# Mutating a nanobody against an XRE family transcriptional regulator

The target, an XRE family transcriptional regulator: MSATEMIYKIIDKKCLKQSAVARAAGYDPKKFNALLRGRKKMTSEDVVPICKALGVTPNELFGIDP

The starting nanobody binder, numbered sequentially along its chain: EVQLVESGGGVVQPGRSLRLSCAASGFTISSYTMHWVRQAPGKGLEWIGWISSDGRTKYNPSLKSLVTISRDDSTNTLYLQMNSLRAEDTAIYYCARWDYYGPYDYNSYWGKGTLVTVSS

Computed backbone of the complex, before any changes:
């Protein structure tokens, strides 16, 4: 499971709005949607801001069990 | 300065094996949990596995039978052994370290990646 697939699952699980997560992570919501849909490449620099916006660790973002 | 440099990528035929290397500098690799992550064309980042400071490994369940992570502490180098390669294993492969120090204090260190293309 990819990190972008995990982002969708976390947003759904926590009942968040995608646009609110985008703003919290410092993204334009349109750019964030493009990143999640694979139209923009997610890079290593995206990991920490997205983790902070979702309230998760990098392990959780990647679906790594304890 | 922390640096990670992946190497060993290239074009390989399906069914073959390949070993990737990650040379670490600026820190002692055995003091941290180290990760391998890959990104296939048009896909998101996919976690492959980790090796902990004490040498324990954990793998993505979907890749567990195909990959082995190891390290050589004397050369400060992390390895990814990949077997029975398939076209879907075509990806850029990254080694990474990330540290959690608190709710707002995360570090993330990645190499630039090495490309593996599985093609006949």
């Amino acid at each position: 499971m990819s990190a972008t697939e995990m982002i969708y699952k976390i947003i759904d699980k926590k009942c968040l709005k995608q646009s609110a997560v985008a703003r919290a992570a410092g993204y334009d919501p349109k750019k964030f949607n493009a990143l999640l849909r694979g139209r923009k490449k997610m890079t290593s620099e995206d990991v920490v801001p997205i983790c902070k916006a979702l309230g998760v660790t990098p392990n959780e973002l990647f679906g790594i069990d304890p | 300065e922390v640096q990670l440099v992946e190497s060993g990528g290239g074009v390989v035929q399906p069914g073959r094996s390949l070993r990737l290397s990650c040379a670490a500098s600026g820190f002692t690799i055995s003091s941290y949990t180290m990760h391998w992550v890959r990104q296939a064309p048009g896909k998101g980042l996919e976690w492959i596995g980790w090796i902990s400071s004490d040498g324990r490994t954990k793998y993505n369940p979907s890749l567990k039978s195909l990959v082995t992570i190891s390290r050589d502490d004397s050369t400060n180098t992390l390895y990814l052994q990949m077997n029975s390669l398939r076209a879907e294993d075509t990806a850029i492969y990254y080694c990474a370290r990330w540290d959690y120090y608190g709710p707002y204090d995360y570090n993330s260190y990645w190499g630039k990646g090495t490309l593996v293309t599985v093609s006949s």

All structures and binding outcomes described here are computed, not measured.

## W to K at position 98, Y to L at position 106

What happens when lysine and leucine replace two aromatic residues in the binder's CDR3 loop?

The predicted effect is strongly negative, so the starting design remains the baseline. There, W98 rests against target P58 and F62 and hydrogen-bonds to N59, while Y106 contacts target V48, C51, K52 and P58 and hydrogen-bonds to the V56 backbone. The variant cannot be placed reliably on the target, so its contacts are unknown.

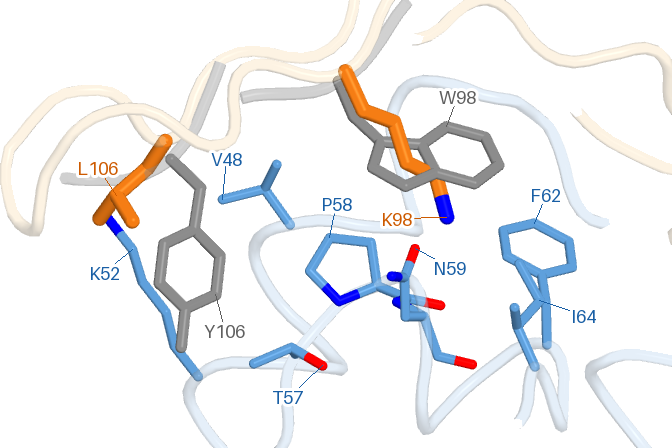
Binder K98 and L106 (orange) are overlaid on the earlier pose, with the old side chains in gray and target residues including P58 and F62 in blue. Here and below, any dashes link polar atoms that lie close in one sampled model; the text goes by what most predictions agree on, which may be fewer bonds.

## Y to F at position 100, P to L at position 103

Does it matter if CDR3 loses a hydroxyl and trades a proline for leucine?

The pair is predicted to be about neutral and is not kept. Y100 lies against target T57, and F100 also reaches P58. L103 grazes target G55, whereas the proline has no lasting contact. These small additions appear to count for little.

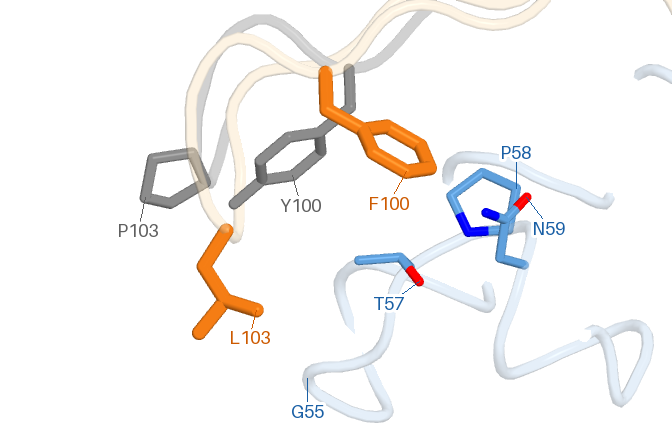
The new binder residues F100 and L103 appear with target G55, T57, P58 and N59.

## K to Q at position 58, Y to E at position 100

What comes of removing a positive charge from CDR2 and adding a negative one to CDR3?

This variant is predicted to bind far better and becomes the baseline. Binder K58 hydrogen-bonds to the backbone of target D65 and P66, while Q58 only brushes D65. E100 keeps the tyrosine's contact with target T57 and adds N59, and binder Y106 gains contact with T57.

Glutamate may suit these polar neighbors, both of which can donate hydrogen bonds. Neither mutation is tested alone, however, so the credit cannot be assigned.

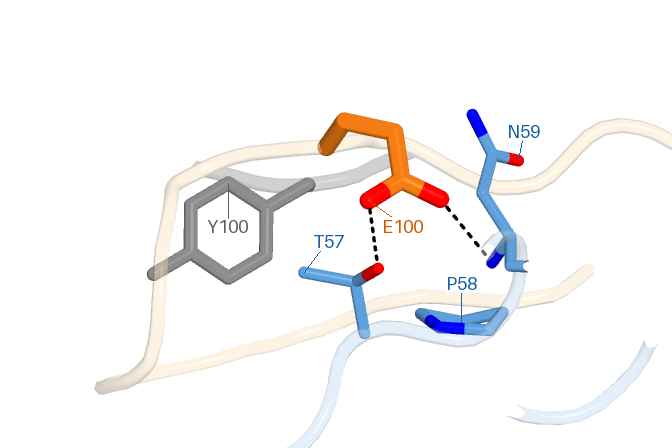
Y to E at position 100 is shown with target T57, P58 and N59.

## W to F at position 98, E to Y at position 100

Can a smaller ring serve at position 98 while tyrosine returns to 100?

The modelled interaction gets much weaker, with no dependable bound arrangement. Phenylalanine is aromatic but lacks the ring NH that lets tryptophan donate a hydrogen bond, which may matter beside target N59. Replacing E100 alters another contact with that same asparagine.

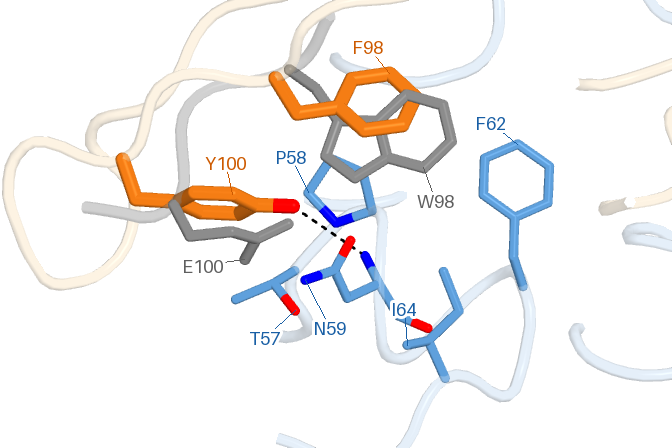
The substituted binder residues F98 and Y100 are drawn with target P58, N59 and F62.

## W to L at position 98, E to F at position 100

How do two purely hydrophobic side chains fare at these CDR3 positions?

They are predicted to be severely damaging, and the variant's position on the target is uncertain. Leucine offers less surface than tryptophan for covering target P58 and F62, and neither new side chain can hydrogen-bond to N59.

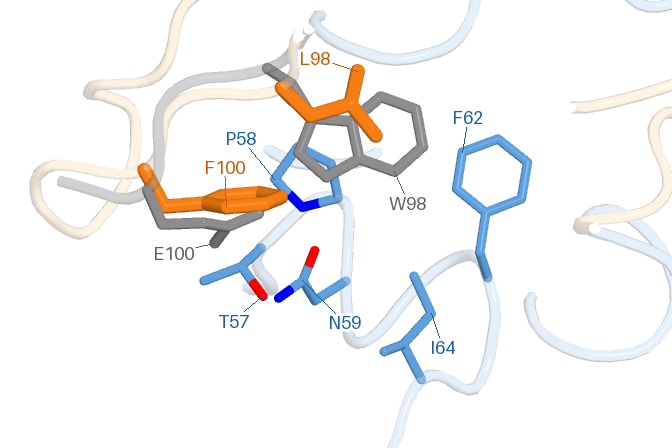
Binder replacements L98 and F100 are laid onto the earlier pose beside target T57, N59 and F62.

## H to F at position 35, E to W at position 100

What if W98 stays, while larger aromatic residues enter CDR1 and CDR3?

The variant is predicted to bind far worse. In the baseline, H35 lightly touches target N59 and I64, and E100 meets T57 and N59. Bulky rings could crowd this polar spot, though without a trustworthy model of the complex that is conjecture.

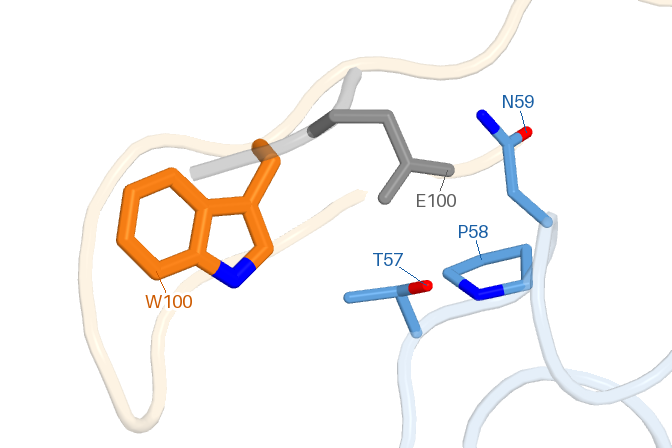
E to W at position 100 is superimposed on the earlier pose near target T57, P58 and N59.

## W to L at position 98, Y to L at position 106

Can leucine stand in for both of these CDR3 aromatics?

The predicted effect is strongly negative, and no convincing complex emerges. Both original rings lie against target P58, with W98 hydrogen-bonding to N59 and Y106 to the V56 backbone. Hydrophobic character alone seems insufficient at one or both positions.

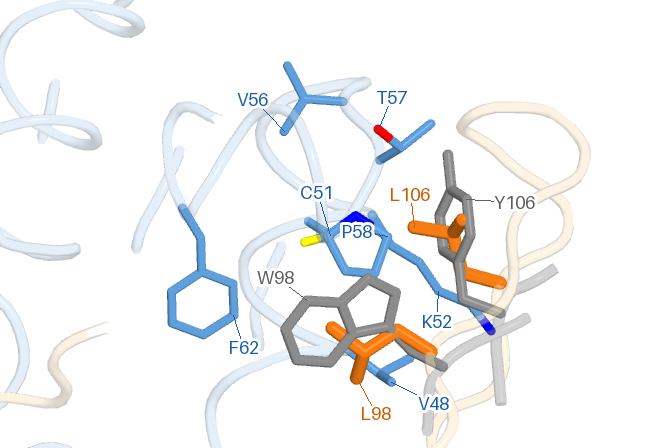
The new binder leucines at 98 and 106 appear with target V56, P58 and F62.

## W to Y at position 50, S to Y at position 108

What do new tyrosines in CDR2 and near the end of CDR3 do?

They make the modelled interaction much weaker. Y50 sits more fully against target I64 than W50 does. Y108 contacts target V47, V48 and P58, where serine only skims V48, and binder Y104 settles against target K52.

However, binder Y106 loses its contact with target C51 and its hydrogen bond to the V56 backbone. The large ring at 108 may displace it, costing more than the added contacts return.

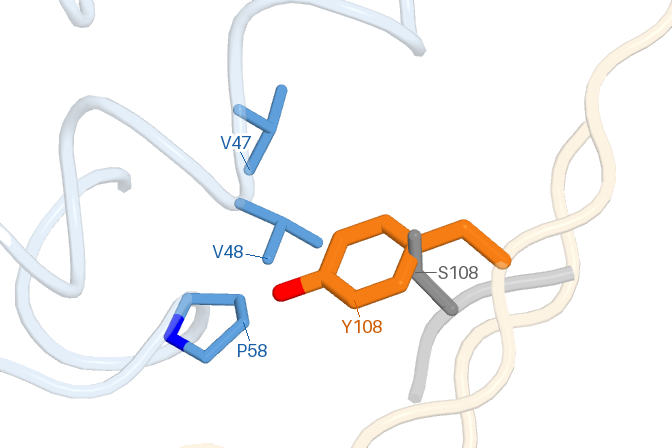
S to Y at position 108 is shown with target V47, V48 and P58.

## W to T at position 98, Y to Q at position 106

Could smaller polar side chains do the work of these CDR3 rings?

The exchange is predicted to be highly deleterious, leaving the binding geometry unresolved. Threonine and glutamine can form hydrogen bonds, but they probably cannot reproduce the rings' broad coverage of target C51, K52, T57, P58 and F62.

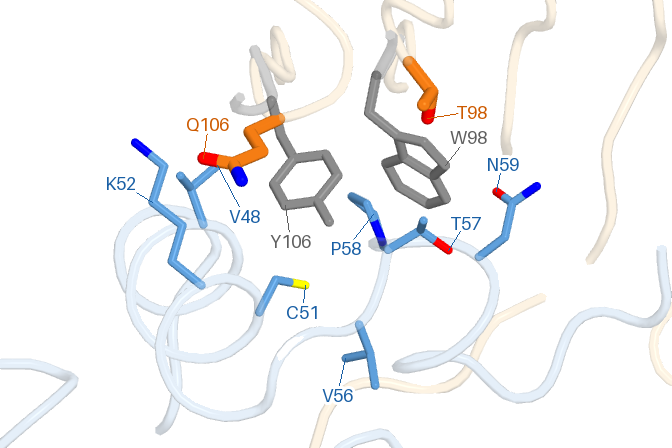
Binder replacements T98 and Q106 are overlaid on the earlier pose with target V56, P58 and N59.

## E to Y at position 100, Y to P at position 101

How does CDR3 respond to tyrosine at 100 with a proline next door?

This variant is predicted to bind worse. E100 contacts target T57 and N59, while Y100 contacts T57 and P58 and hydrogen-bonds to N59. Position 101 has no persistent target contact in either form. The contacts do not explain the decline, which might reflect the lost charge or proline's constraint on the loop.

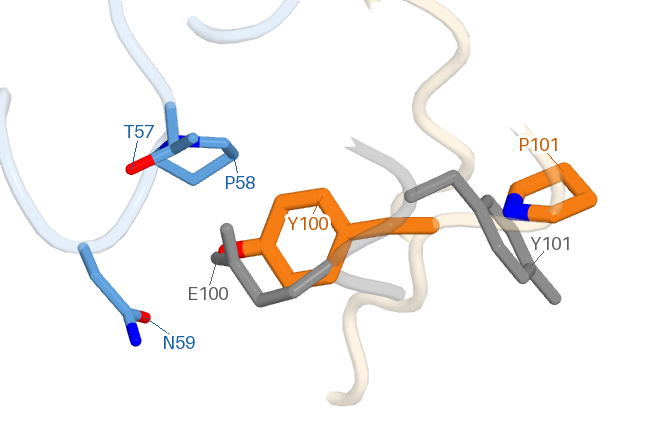
The new binder residues Y100 and P101 are drawn with target T57, P58 and N59.

## W to F at position 98, E to F at position 100

What about phenylalanine at both CDR3 positions?

The combination is predicted to be very damaging and yields no credible placement. W98 and E100 both meet target N59, and phenylalanine offers its amide no conventional hydrogen-bond partner. Tryptophan's larger surface may also be missed.

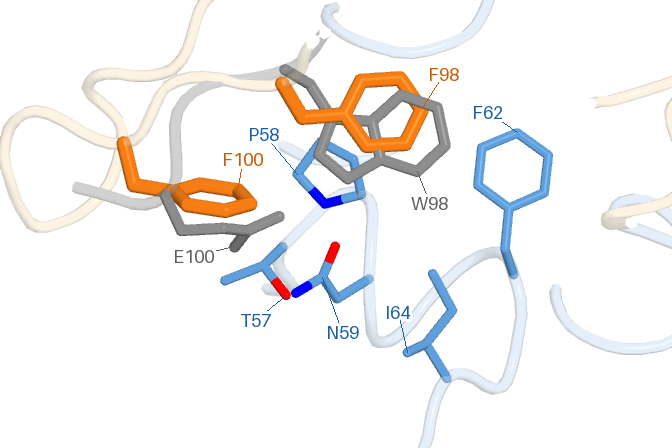
The introduced binder phenylalanines at 98 and 100 appear with target P58, N59 and F62.

## Y to G at position 104, S to L at position 108

What follows when CDR3 sheds a ring at one position and gains a leucine at another?

The modelled interaction gets weaker. G104 makes a backbone hydrogen bond to target K52, which Y104 only brushes, and L108 extends serine's faint contact with target V48 to cover S44, V47 and V48.

Meanwhile, binder framework residue Q39 loses its contact with target K41 and its hydrogen bond to the M42 backbone. The local gains may come at the price of a poorer overall fit.

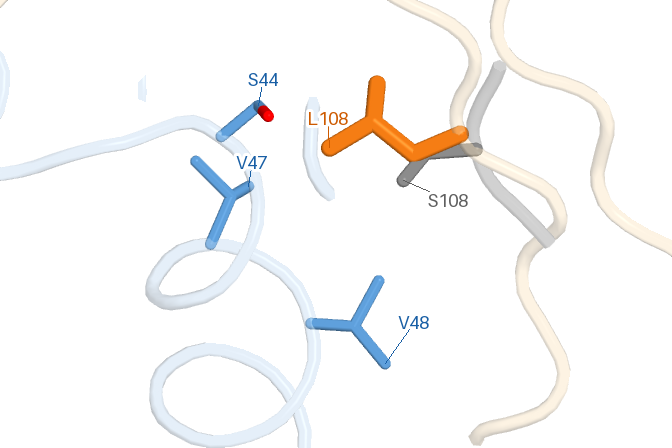
S to L at position 108 is shown with target S44, V47 and V48.

## H to Y at position 35, G to R at position 102

How does a tyrosine in CDR1 combine with an arginine in CDR3?

The predicted effect is sharply negative, and the new contacts cannot be established. H35 sits at the edge of target N59 and I64, where tyrosine, like phenylalanine, may be too large. G102 has no regular target contact, but arginine could change the loop's shape as well as its charge.

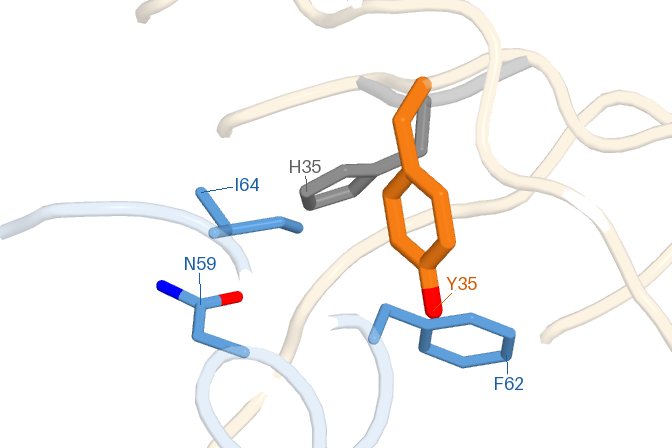
H to Y at position 35 is laid onto the earlier pose with target N59, F62 and I64.

## W to Y at position 98, G to K at position 102

Can tyrosine, an aromatic hydrogen-bond donor, replace tryptophan when lysine also enters CDR3?

The variant is predicted to bind far worse, with no reliable bound structure. Tyrosine differs in shape and donor position, so it may fail to cover target P58 and F62 while bonding to N59. Replacing G102 with a positively charged residue could also contribute.

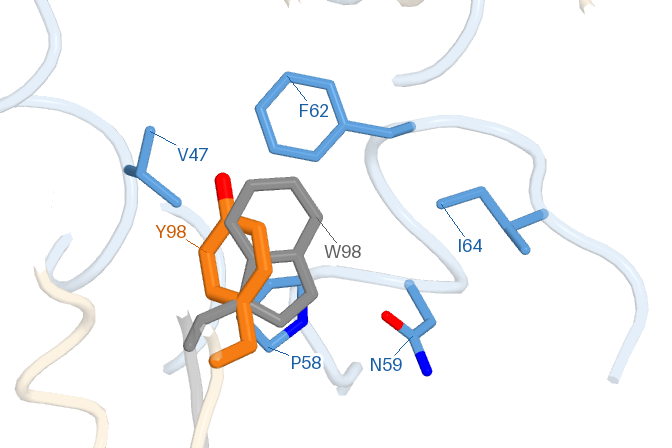
W to Y at position 98 appears with target P58, N59 and F62.

## W to L at position 98, E to L at position 100

What results from placing leucine at both of these CDR3 positions?

The mutations are predicted to be strongly deleterious, and the modelled placement is doubtful. They remove both the broad ring over target P58 and F62 and the polar groups beside N59. Either loss could be responsible.

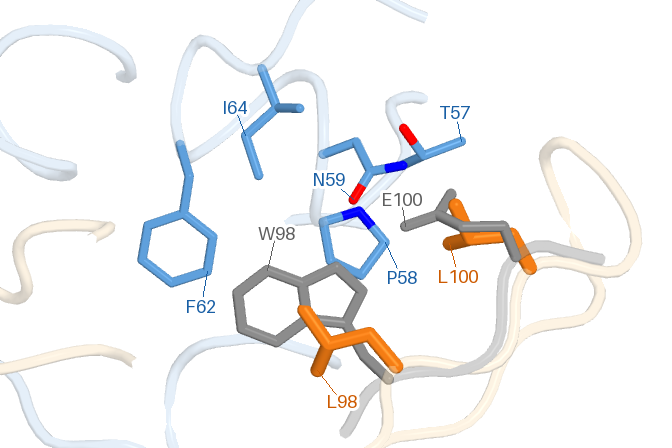
The new binder leucines at 98 and 100 are drawn with target T57, P58, N59 and F62.

## S to K at position 31, S to N at position 108

What happens when a CDR1 serine becomes lysine and a CDR3 serine becomes asparagine?

The pair is predicted to be beneficial, and both mutations join Q58 and E100 in the baseline. Where S108 merely grazes target V48, N108 rests against it and hydrogen-bonds to the S44 backbone. Asparagine may be long enough to reach that backbone without the disruption seen in the tyrosine and leucine variants.

Position 31 has no sustained target contact before or after. N108 is thus the likelier cause, although a contribution from K31 cannot be excluded.

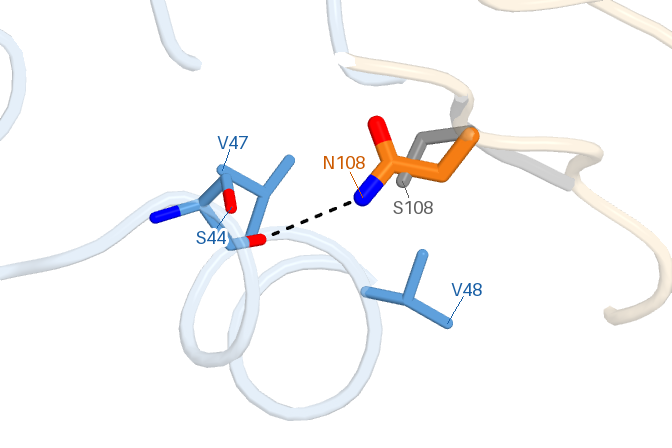
S to N at position 108 is shown with target S44, V47 and V48.

## E to G at position 100, Y to W at position 106

How does the new baseline respond to losing one CDR3 side chain and enlarging another?

The modelled interaction becomes much weaker. In this baseline E100 hydrogen-bonds to target N59, whereas G100 makes no stable contact. W106 retains target V48 and P58 and adds C51, but gives up T57 and the hydrogen bond to the V56 backbone. Binder P103 gains contact with V56. The lost hydrogen bonds plausibly outweigh the new packing.

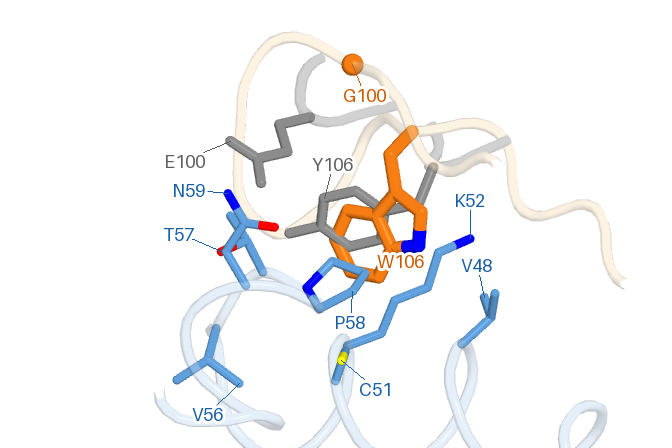
Binder replacements G100 and W106 appear with target V48, C51, V56, P58 and N59.

## W to M at position 98, Y to E at position 106

Can flexible methionine and charged glutamate take over from the CDR3 rings?

The predicted effect is strongly negative, with no well-defined complex. Methionine lacks tryptophan's flat face for target P58 and F62 and its donor for N59. Glutamate would bring a charge to the nonpolar surface of target V48 and P58, probably a poor match.

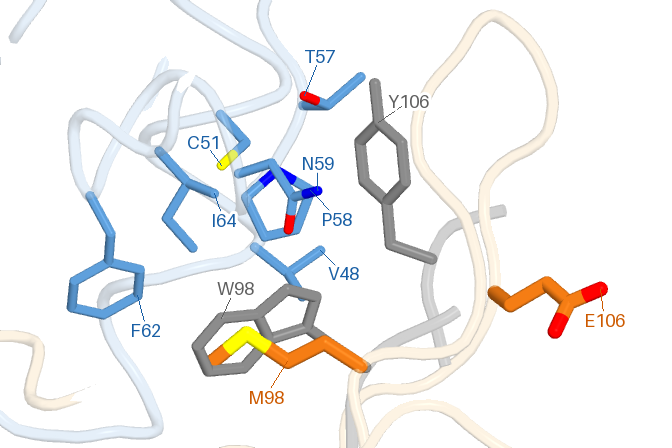
Binder replacements M98 and E106 are superimposed on the earlier pose with target V48, P58, N59 and F62.

## The final design: K31, Q58, E100 and N108

Which design comes out best?

It carries S to K at position 31, K to Q at position 58, Y to E at position 100 and S to N at position 108. It is predicted to bind far better than the starting design, with moderate confidence in the modelled interface.

Its sequence: EVQLVESGGGVVQPGRSLRLSCAASGFTISKYTMHWVRQAPGKGLEWIGWISSDGRTQYNPSLKSLVTISRDDSTNTLYLQMNSLRAEDTAIYYCARWDEYGPYDYNNYWGKGTLVTVSS

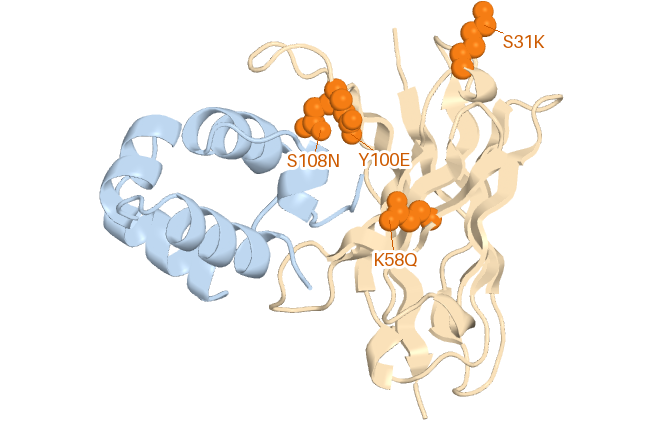
The final complex shows the target in pale blue and the binder in pale orange, with side chains that differ from the start as orange spheres.

What does this target want from a binder?

The predictions favor aromatic side chains that cover nonpolar surface while making a well-placed hydrogen bond. Binder W98 lies on target P58 and F62 and bonds to N59, and Y106 lies on target V48, T57 and P58 and bonds to the V56 backbone. Every variant replacing either is predicted to bind far worse, though each carries two mutations.

Beside these rings, the predictions favor polar partners: glutamate at 100 for target N59, and asparagine at 108 for the target's S44 backbone. The framework carries much of the remaining interface. Binder Q39 hydrogen-bonds to the backbone of target M42, L45 makes a backbone hydrogen bond with target A3, and hydrophobic L45, W47 and W110 gather around target F62. Binder W47 and the CDR2 residue W50 cover target I64.

The paired mutations argue against larger rings at 35, positive charge at 102, and tyrosine or leucine at 108. In these models, extra packing is a poor trade when it costs an existing hydrogen bond from binder Q39 or Y106.